Designing a minibinder against a MarR family regulator

A valine at the start of a helix sits in the middle of this site, with the binder's first two helices meeting around it. The target is a MarR family transcriptional regulator from Alphaproteobacteria, and the binder is a 71-residue helical miniprotein. The structures here are computed, so every effect on binding is a prediction and none is a measurement.

Target sequence: MEFELSGHAGLKLWKQALTNIVFKKGPDLTTRQLSVLLIVFLEPKKHTVRGLAASLNVSKPVITRCIDSLSIQGLVKRVRDEEDRRSVLIQRTVKGAVFLTDFAELIEKSYLENQVKLNNI

Starting binder: DNKRIERAIKIFKAYKKFFEKDDDVNKEEVAEEIVEEAEEEQGEKFKEKDKEYLIKLLLKFFDEALKEIKQ

Predicted structure:
């Protein structure tokens, strides 16, 4: 699928998706929390606090607070690494997958609505 | 009944979109999470026999999904 995306069109998609999440009473996440959530779900690797901190160029305590908030909301979970029981992994949850699938659908809906408007000009 | 099972299958499909090359997934644990999420959405717990059937069905779907990924 080919995207044609200007900066303003991108902002409109972002705005529509975010405002629809608010209308549906979805989780109210900070930018850091949403970024952690997306990395955990979209990058197929073992996720650790150290790795996430490096990815976002923030301190480990900042990531720990993000994980605490996401975990309380059920969007991620901490599990012990079976290969290194001193290490903790950050893993996907079913609830997180449902949230991100809904978010992805809202983005798609916004894109299609913009395509219809562009074609009518 | 069928609507409750249908909701759990929809939740599995949502999870499956992120389930790619992750061989470390504990499918039994995830199947239980899917049942719990479906119970939360409905506001009602499954009867024990229905829960056992649904978990068995979900594990079968997981096995099929893993086979598709490894082809």
């Amino acid at each position: 699928m080919e995207f044609e995306l200007s900066g303003h069109a991108g902002l409109k998609l972002w705005k529509q998706a975010l405002t629809n999440i608010v209308f549906k009473k979805g989780p109210d996440l900070t930018t850091r929390q949403l970024s952690v959530l997306l990395i955990v779900f979209l990058e197929p690797k073992k996720h650790t606090v150290r790795g996430l901190a490096a990815s976002l160029n923030v301190s480990k305590p900042v990531i720990t607070r993000c994980i605490d908030s996401l975990s309380i909301q059920g969007l991620v979970k901490r599990v012990r690494d079976e290969e290194d029981r001193r290490s903790v992994l950050i893993q996907r949850t079913v609830k997180g997958a449902v949230f991100l699938t809904d978010f992805a659908e809202l983005i798609e809906k916004s894109y299609l609505e913009n395509q219809v408007k562009l074609n009518n000009i | 009944d069928n609507k409750r099972i249908e909701r759990a299958i929809k939740i599995f499909k949502a999870y499956k979109k992120f389930f790619e090359k992750d061989d470390d997934v504990n499918k039994e644990e995830v199947a239980e999470e899917i049942v719990e999420e479906a119970e939360e959405e409905q506001g009602e717990k499954f009867k024990e026999k229905d829960k056992e059937y649904l978990i068995k069905l979900l594990l079968k779907f997981f096995d099929e999904a893993l086979k598709e990924i490894k082809q």

That valine is target V94, and its helix continues through K95, A97, V98, L100 and T101. Nearby on the target lie K77 on a strand, F41 and L42 on another helix, and the loop residues E43, P44, R92 and T93. Each design is made from the template, the best binder so far, and compared with it.

Design 1. K17→S/I69→L changes two helices of the binder. K17, in helix 1, rests against target T101, while I69, in helix 3, makes no lasting contact with the target. Predicted binding is improved, and this design becomes the template. S17 only grazes T101, L69 stays off the interface, and binder F18 gains contact with target R92. The long lysine appears dispensable, but the gain cannot be assigned to either substitution alone.

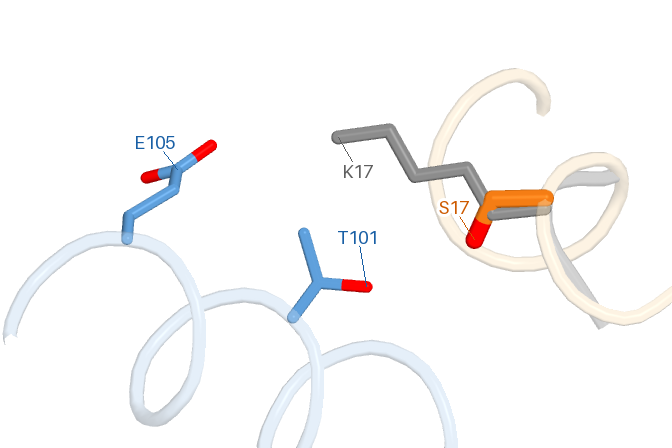
K17→S near target T101 and E105, with the old side chain gray, the new one orange and target residues blue, as in all close-ups. Throughout, dashed lines are the polar contacts of just the one model drawn; some don't hold up in repeat predictions, and the text doesn't count them.

Design 2. A14→T enlarges an alanine in binder helix 1 that lies against target T101. Predicted binding is greatly reduced, and the model finds no reliable placement for the binder. Threonine branches right beside the backbone, so it may crowd a spot where the two helices approach closely.

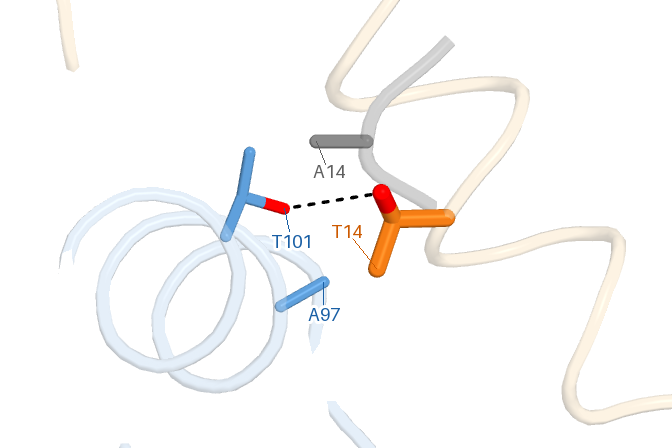
A14→T beside target A97 and T101.

Design 3. E20→F/E33→Q replaces two binder glutamates. E20, in a loop, touches target P44. E33, in helix 2, forms a salt bridge with target K77, lies against V94 and hydrogen bonds to its backbone. The pair sharply reduces predicted binding, leaving no trustworthy model of the complex. Glutamine removes the charge from a well-connected side chain, a plausible cause, although this design cannot separate the two substitutions.

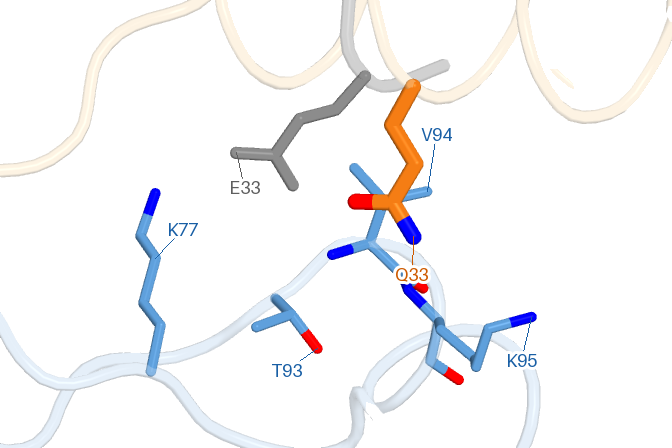
E33→Q, laid onto the template's pose, with target K77, T93, V94 and K95.

Design 4. E37→V alters a residue in binder helix 2 that touches target V94 and K95 and forms a salt bridge with the lysine. The result is improved predicted binding, so V37 joins S17 and L69 in the template. Valine keeps both neighbors but gives up the salt bridge, and binder E33 loses its own bridge to target K77. A compact hydrophobic group probably suits V94 and the hydrocarbon stem of K95 better than a carboxylate does.

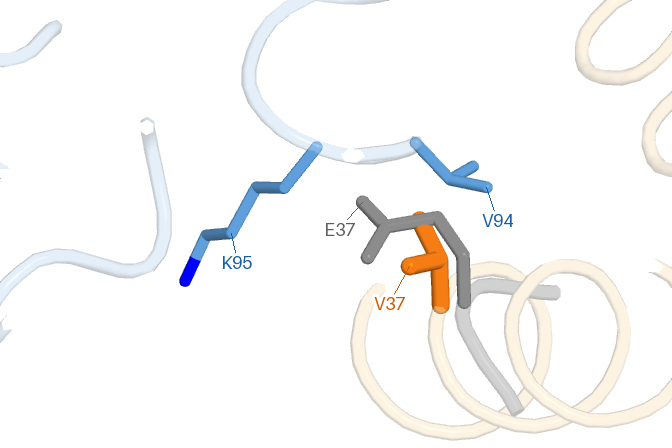
E37→V against target V94 and K95.

Design 5. F18→Y/E33→A involves both interface helices of the binder. F18 nestles among target F41, L42, R92, A97 and L100, with a backbone hydrogen bond to R92, while E33 touches V94 and bonds to its backbone. Predicted binding is reduced by a wide margin. Of those partners, Y18 keeps only F41 and R92, and A33 touches V94 without the hydrogen bond. Binder I34 and V37 leave V94, and new salt bridges from binder R7 and K10 to target D102 and E105 suggest a shifted pose. Either a hydroxyl in a greasy pocket or the missing carboxylate could be responsible.

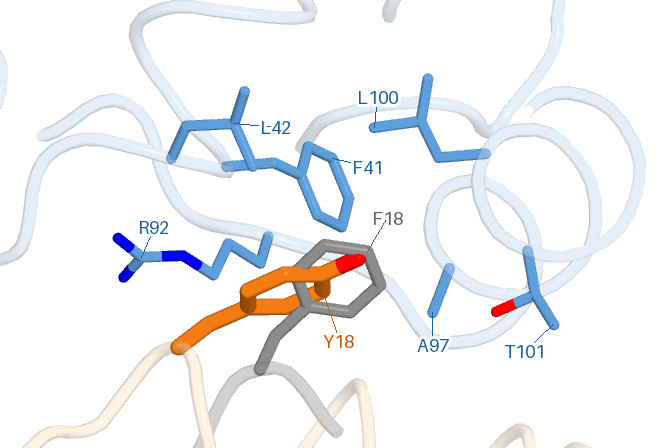
F18→Y among target F41, L42, R92, A97, L100 and T101.

Design 6. F18→A/I34→A trims the binder's pocket-filling phenylalanine along with a helix 2 isoleucine that leans on target V94. Predicted binding is heavily reduced, and no dependable pose emerges. Two methyl groups probably cover too little of the target's hydrophobic surface, though the share due to each substitution is unknown.

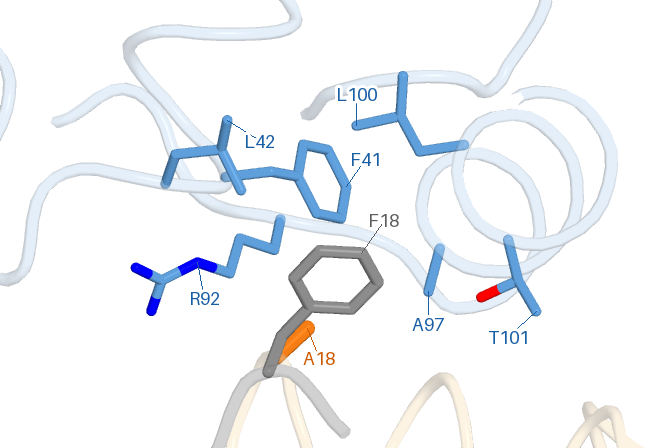
F18→A with target F41, L42, R92, A97, L100 and T101.

Design 7. A14→Y/Y15→R changes neighbors in binder helix 1. In the current template A14 touches target V98 and T101, and Y15 lies across T93, V94 and A97. With both replaced, predicted binding is severely reduced and the binder's position is uncertain. A large ring may not fit where alanine sat, and arginine brings charge to a mostly nonpolar patch. Either could be enough.

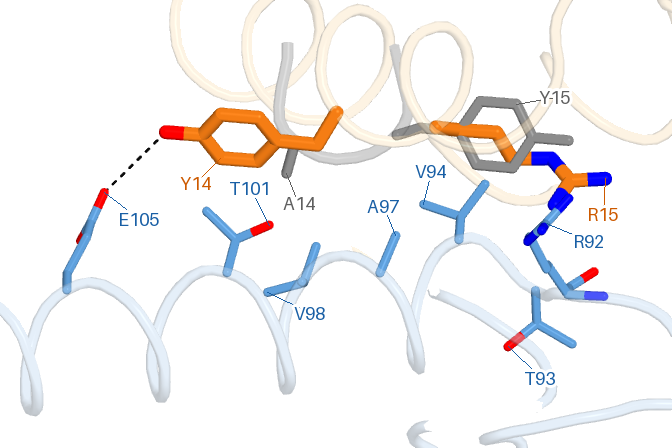
A14→Y/Y15→R facing target R92, T93, V94, A97, V98, T101 and E105.

Design 8. A14→V adds two methyl groups to the binder alanine that meets target V98 and T101. The effect is a large reduction in predicted binding. V14 keeps those contacts and reaches A97, but binder Y15 loses A97, and F18 loses target L42 and L100. The extra bulk seems to prop helix 1 away from the target, so a local gain costs contacts further along.

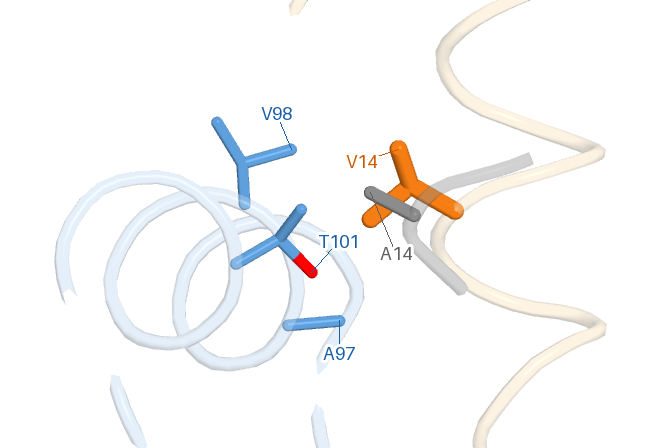
A14→V against target A97, V98 and T101.

Design 9. Y15→F removes only the hydroxyl from the binder ring that covers target T93, V94 and A97. Predicted binding is strongly reduced. F15 touches the same residues, so the contacts do not explain the loss. The hydroxyl may matter for solvation or for positioning the ring, but that is conjecture.

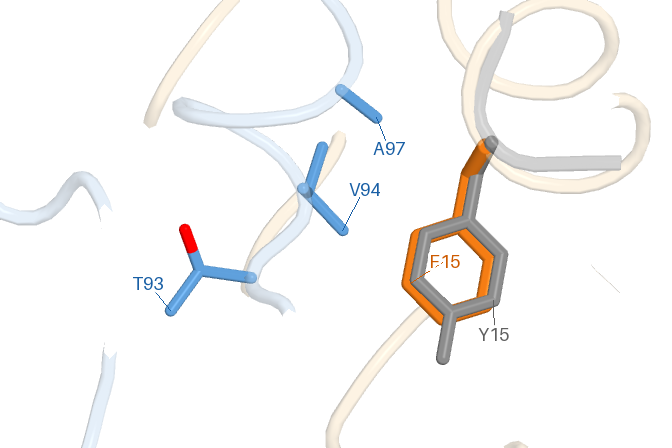
Y15→F over target T93, V94 and A97.

Design 10. F18→L puts a smaller hydrophobic residue in place of the binder ring held by target F41, L42, R92, A97 and L100. This leaves predicted binding much reduced. L18 reaches only F41 and A97, the backbone hydrogen bond to R92 disappears, and binder Y15 slips off target T93. Hydrophobicity alone seems insufficient, and the pocket probably needs the length and flat shape of a phenyl ring.

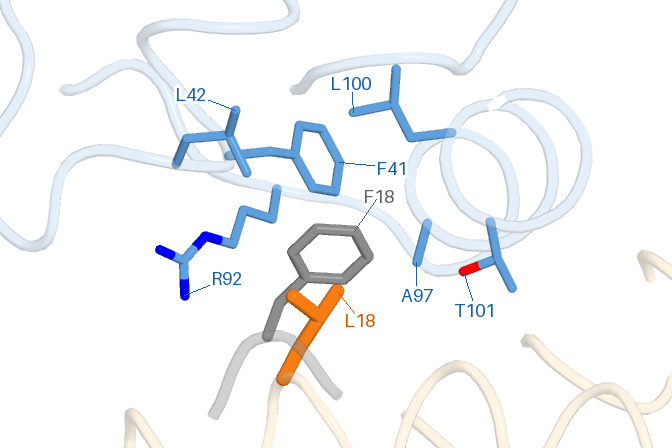
F18→L among target F41, L42, R92, A97, L100 and T101.

Design 11. A14→I places a longer branched side chain where the binder's alanine touches target V98 and T101. Predicted binding is reduced, though less severely than with valine. The contact changes are the same: I14 adds target A97, while binder Y15 loses it and F18 loses L42 and L100. Crowding is again the likely cause, but the penalty does not simply follow size, and the contacts do not show why isoleucine costs less.

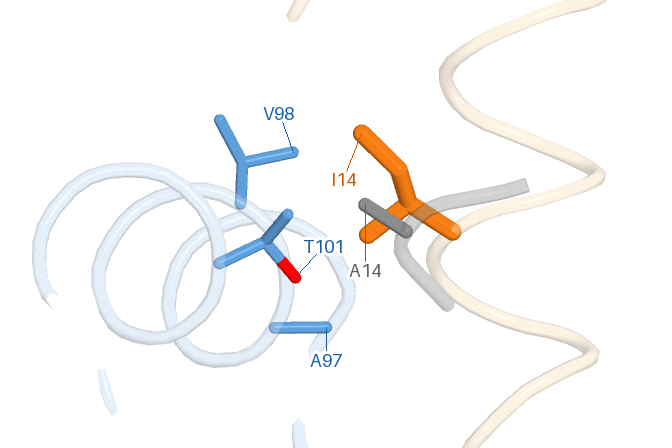
A14→I against target A97, V98 and T101.

Design 12. E33→K reverses the charge on the binder residue that touches target V94 and hydrogen bonds to its backbone. A steep reduction in predicted binding follows. K33 still touches V94, but the hydrogen bond is gone, as are binder F18's side-chain contact with target R92 and binder E40's salt bridge to K95. Backbone NH groups at the start of a helix welcome a carboxylate, whereas lysine cannot accept their hydrogen bonds and may be repelled by target K77 and K95.

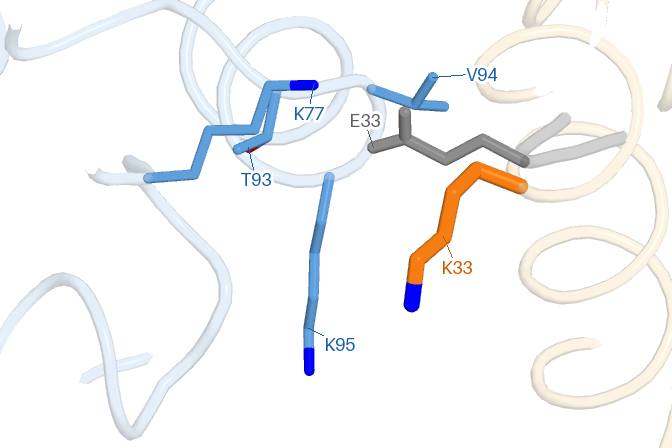
E33→K near target K77, T93, V94 and K95.

Design 13. I11→L/E20→D makes two conservative substitutions in the binder, where I11 in helix 1 touches target V98 and E20 touches P44. Predicted binding is essentially unchanged, and the template is retained. L11 moves over to target V94, and D20 stays on P44. Binder A14 gains target A97, while E33 gains T93 and recovers its salt bridge with K77. Each replacement keeps the original chemistry, which probably explains the tolerance, and the added contacts bring no clear benefit.

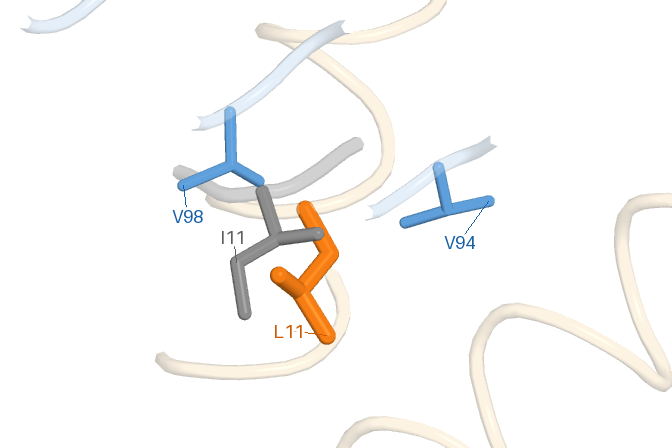
I11→L beside target V94 and V98.

Design 14. I11→Y/A14→S changes the binder isoleucine on target V98 and the alanine on V98 and T101. Together they reduce predicted binding. Y11 spans target V94 and V98, S14 touches A97, V98 and T101, and binder E33 again bridges to K77. The contacts alone do not account for the decline. Burying serine's hydroxyl may be costly, or tyrosine may be too bulky, and the pair cannot tell us which.

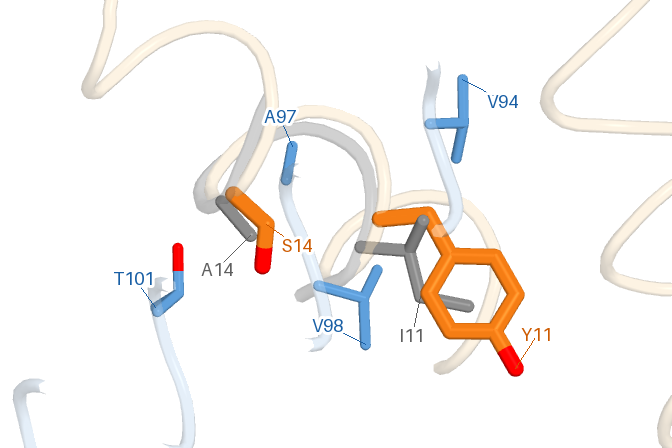
I11→Y/A14→S with target V94, A97, V98 and T101.

Design 15. Y15→K exchanges the binder ring on target T93, V94 and A97 for a flexible, charged chain. Predicted binding is drastically reduced, with no credible docked structure. Lysine offers neither the flat surface nor the phenolic hydroxyl of tyrosine. Since phenylalanine also fares poorly, the position seems to need both.

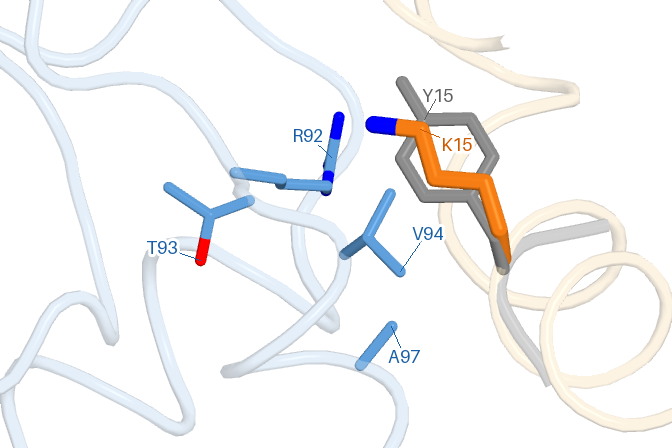
Y15→K near target R92, T93, V94 and A97.

Design 16. V37→I adds one carbon to the binder side chain that sits against target V94 and K95. Here predicted binding is reduced. I37 touches both residues, but binder E40 loses its salt bridge to K95. The larger group may nudge the lysine or helix 2 out of position, suggesting that valine already fills the available space.

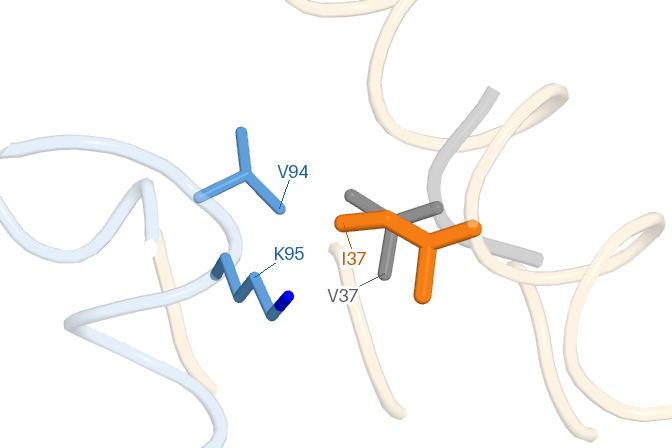
V37→I against target V94 and K95.

Design 17. I11→T makes the binder residue on target V98 smaller and more polar. The substitution greatly reduces predicted binding. T11 only brushes V94 and V98, and the salt bridge between binder E40 and target K95 is lost. Given that leucine is tolerated in design 13, this position probably needs a hydrophobic side chain long enough to reach the target's valines.

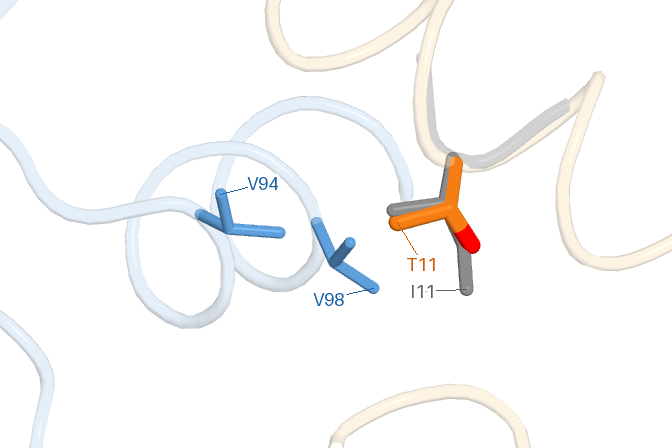
I11→T beside target V94 and V98.

Design 18. I11→T/Y15→V replaces the binder isoleucine on target V98 together with the tyrosine on T93, V94 and A97. Predicted binding is far below the template's. T11 makes only glancing contact, and V15 shifts to A97 and V98. Binder F18 loses side-chain contact with target L42, R92 and L100, while binder F19 meets R92 and T93, and A14 forms a backbone hydrogen bond to T101. Helix 1 appears to settle differently without its larger side chains. Because I11→T is already damaging alone, the cost of V15 is unclear.

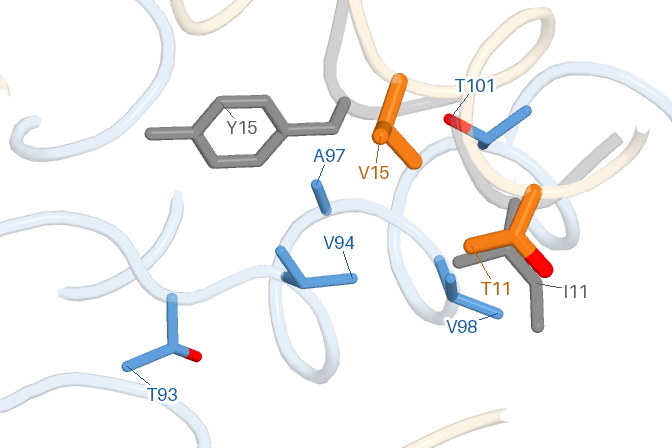
I11→T/Y15→V with target T93, V94, A97, V98 and T101.

Design 19. E20→F, this time alone, replaces the binder's loop glutamate that touches target P44. Predicted binding is improved, and the design becomes the template. F20 extends across target L42, E43 and P44, although binder F18 gives up its side-chain contact with R92. The ring probably covers the leucine and proline better than an acid can. This points to E33→Q as the likely problem in design 3, with the caveat that the earlier template still had E37.

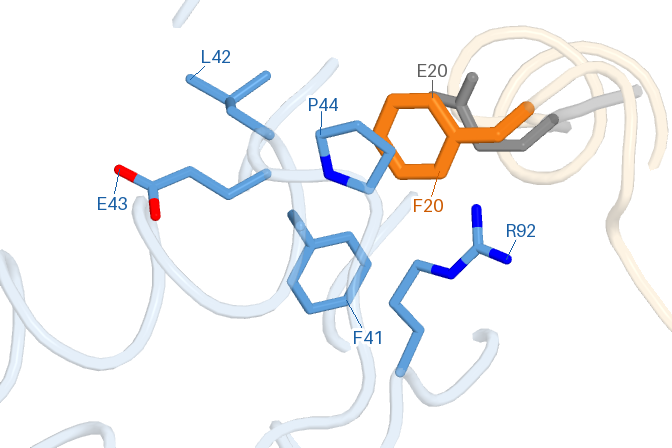
E20→F with target F41, L42, E43, P44 and R92.

Design 19 is the best overall. It carries K17→S/E20→F/E37→V/I69→L, and its predicted binding is greatly improved over the starting binder's. Its interface is modeled with confidence and includes salt bridges from binder D23, E33 and E40 to target R92, K77 and K95, respectively.

Final binder: DNKRIERAIKIFKAYKSFFFKDDDVNKEEVAEEIVEVAEEEQGEKFKEKDKEYLIKLLLKFFDEALKELKQ

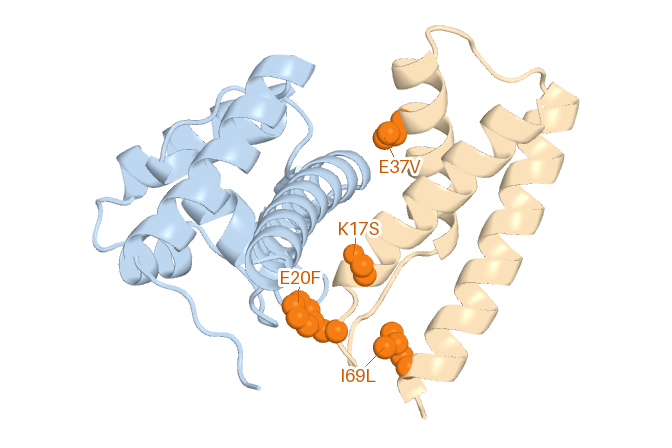
The final complex, with the target pale blue, the binder pale orange and side chains that differ from the start as orange spheres.

For this target, the predictions favor a closely fitted hydrophobic face with acidic residues at its edge. On binder helix 1, that means phenylalanine at 18 for the pocket formed by target F41, L42, A97 and L100, and tyrosine at 15 over T93, V94 and A97. Alanine at 14 lets the helix lie close to target T101, and position 11 suits isoleucine, or perhaps leucine, beside the target's valines. On helix 2, the favored design surrounds target V94 with I34, a compact valine at 37 and a glutamate at 33 that bonds to the backbone. A phenylalanine at binder position 20 extends the interface onto target L42 and P44.

The predictions argue against enlarging binder position 14, putting a short polar residue at 11, or placing positive charge at 15 or 33. Even close relatives, such as phenylalanine at 15, leucine at 18 and isoleucine at 37, reduce predicted binding. Extra contacts or salt bridges are not favored for their own sake, especially when they come at the expense of binder F18's fit in its pocket.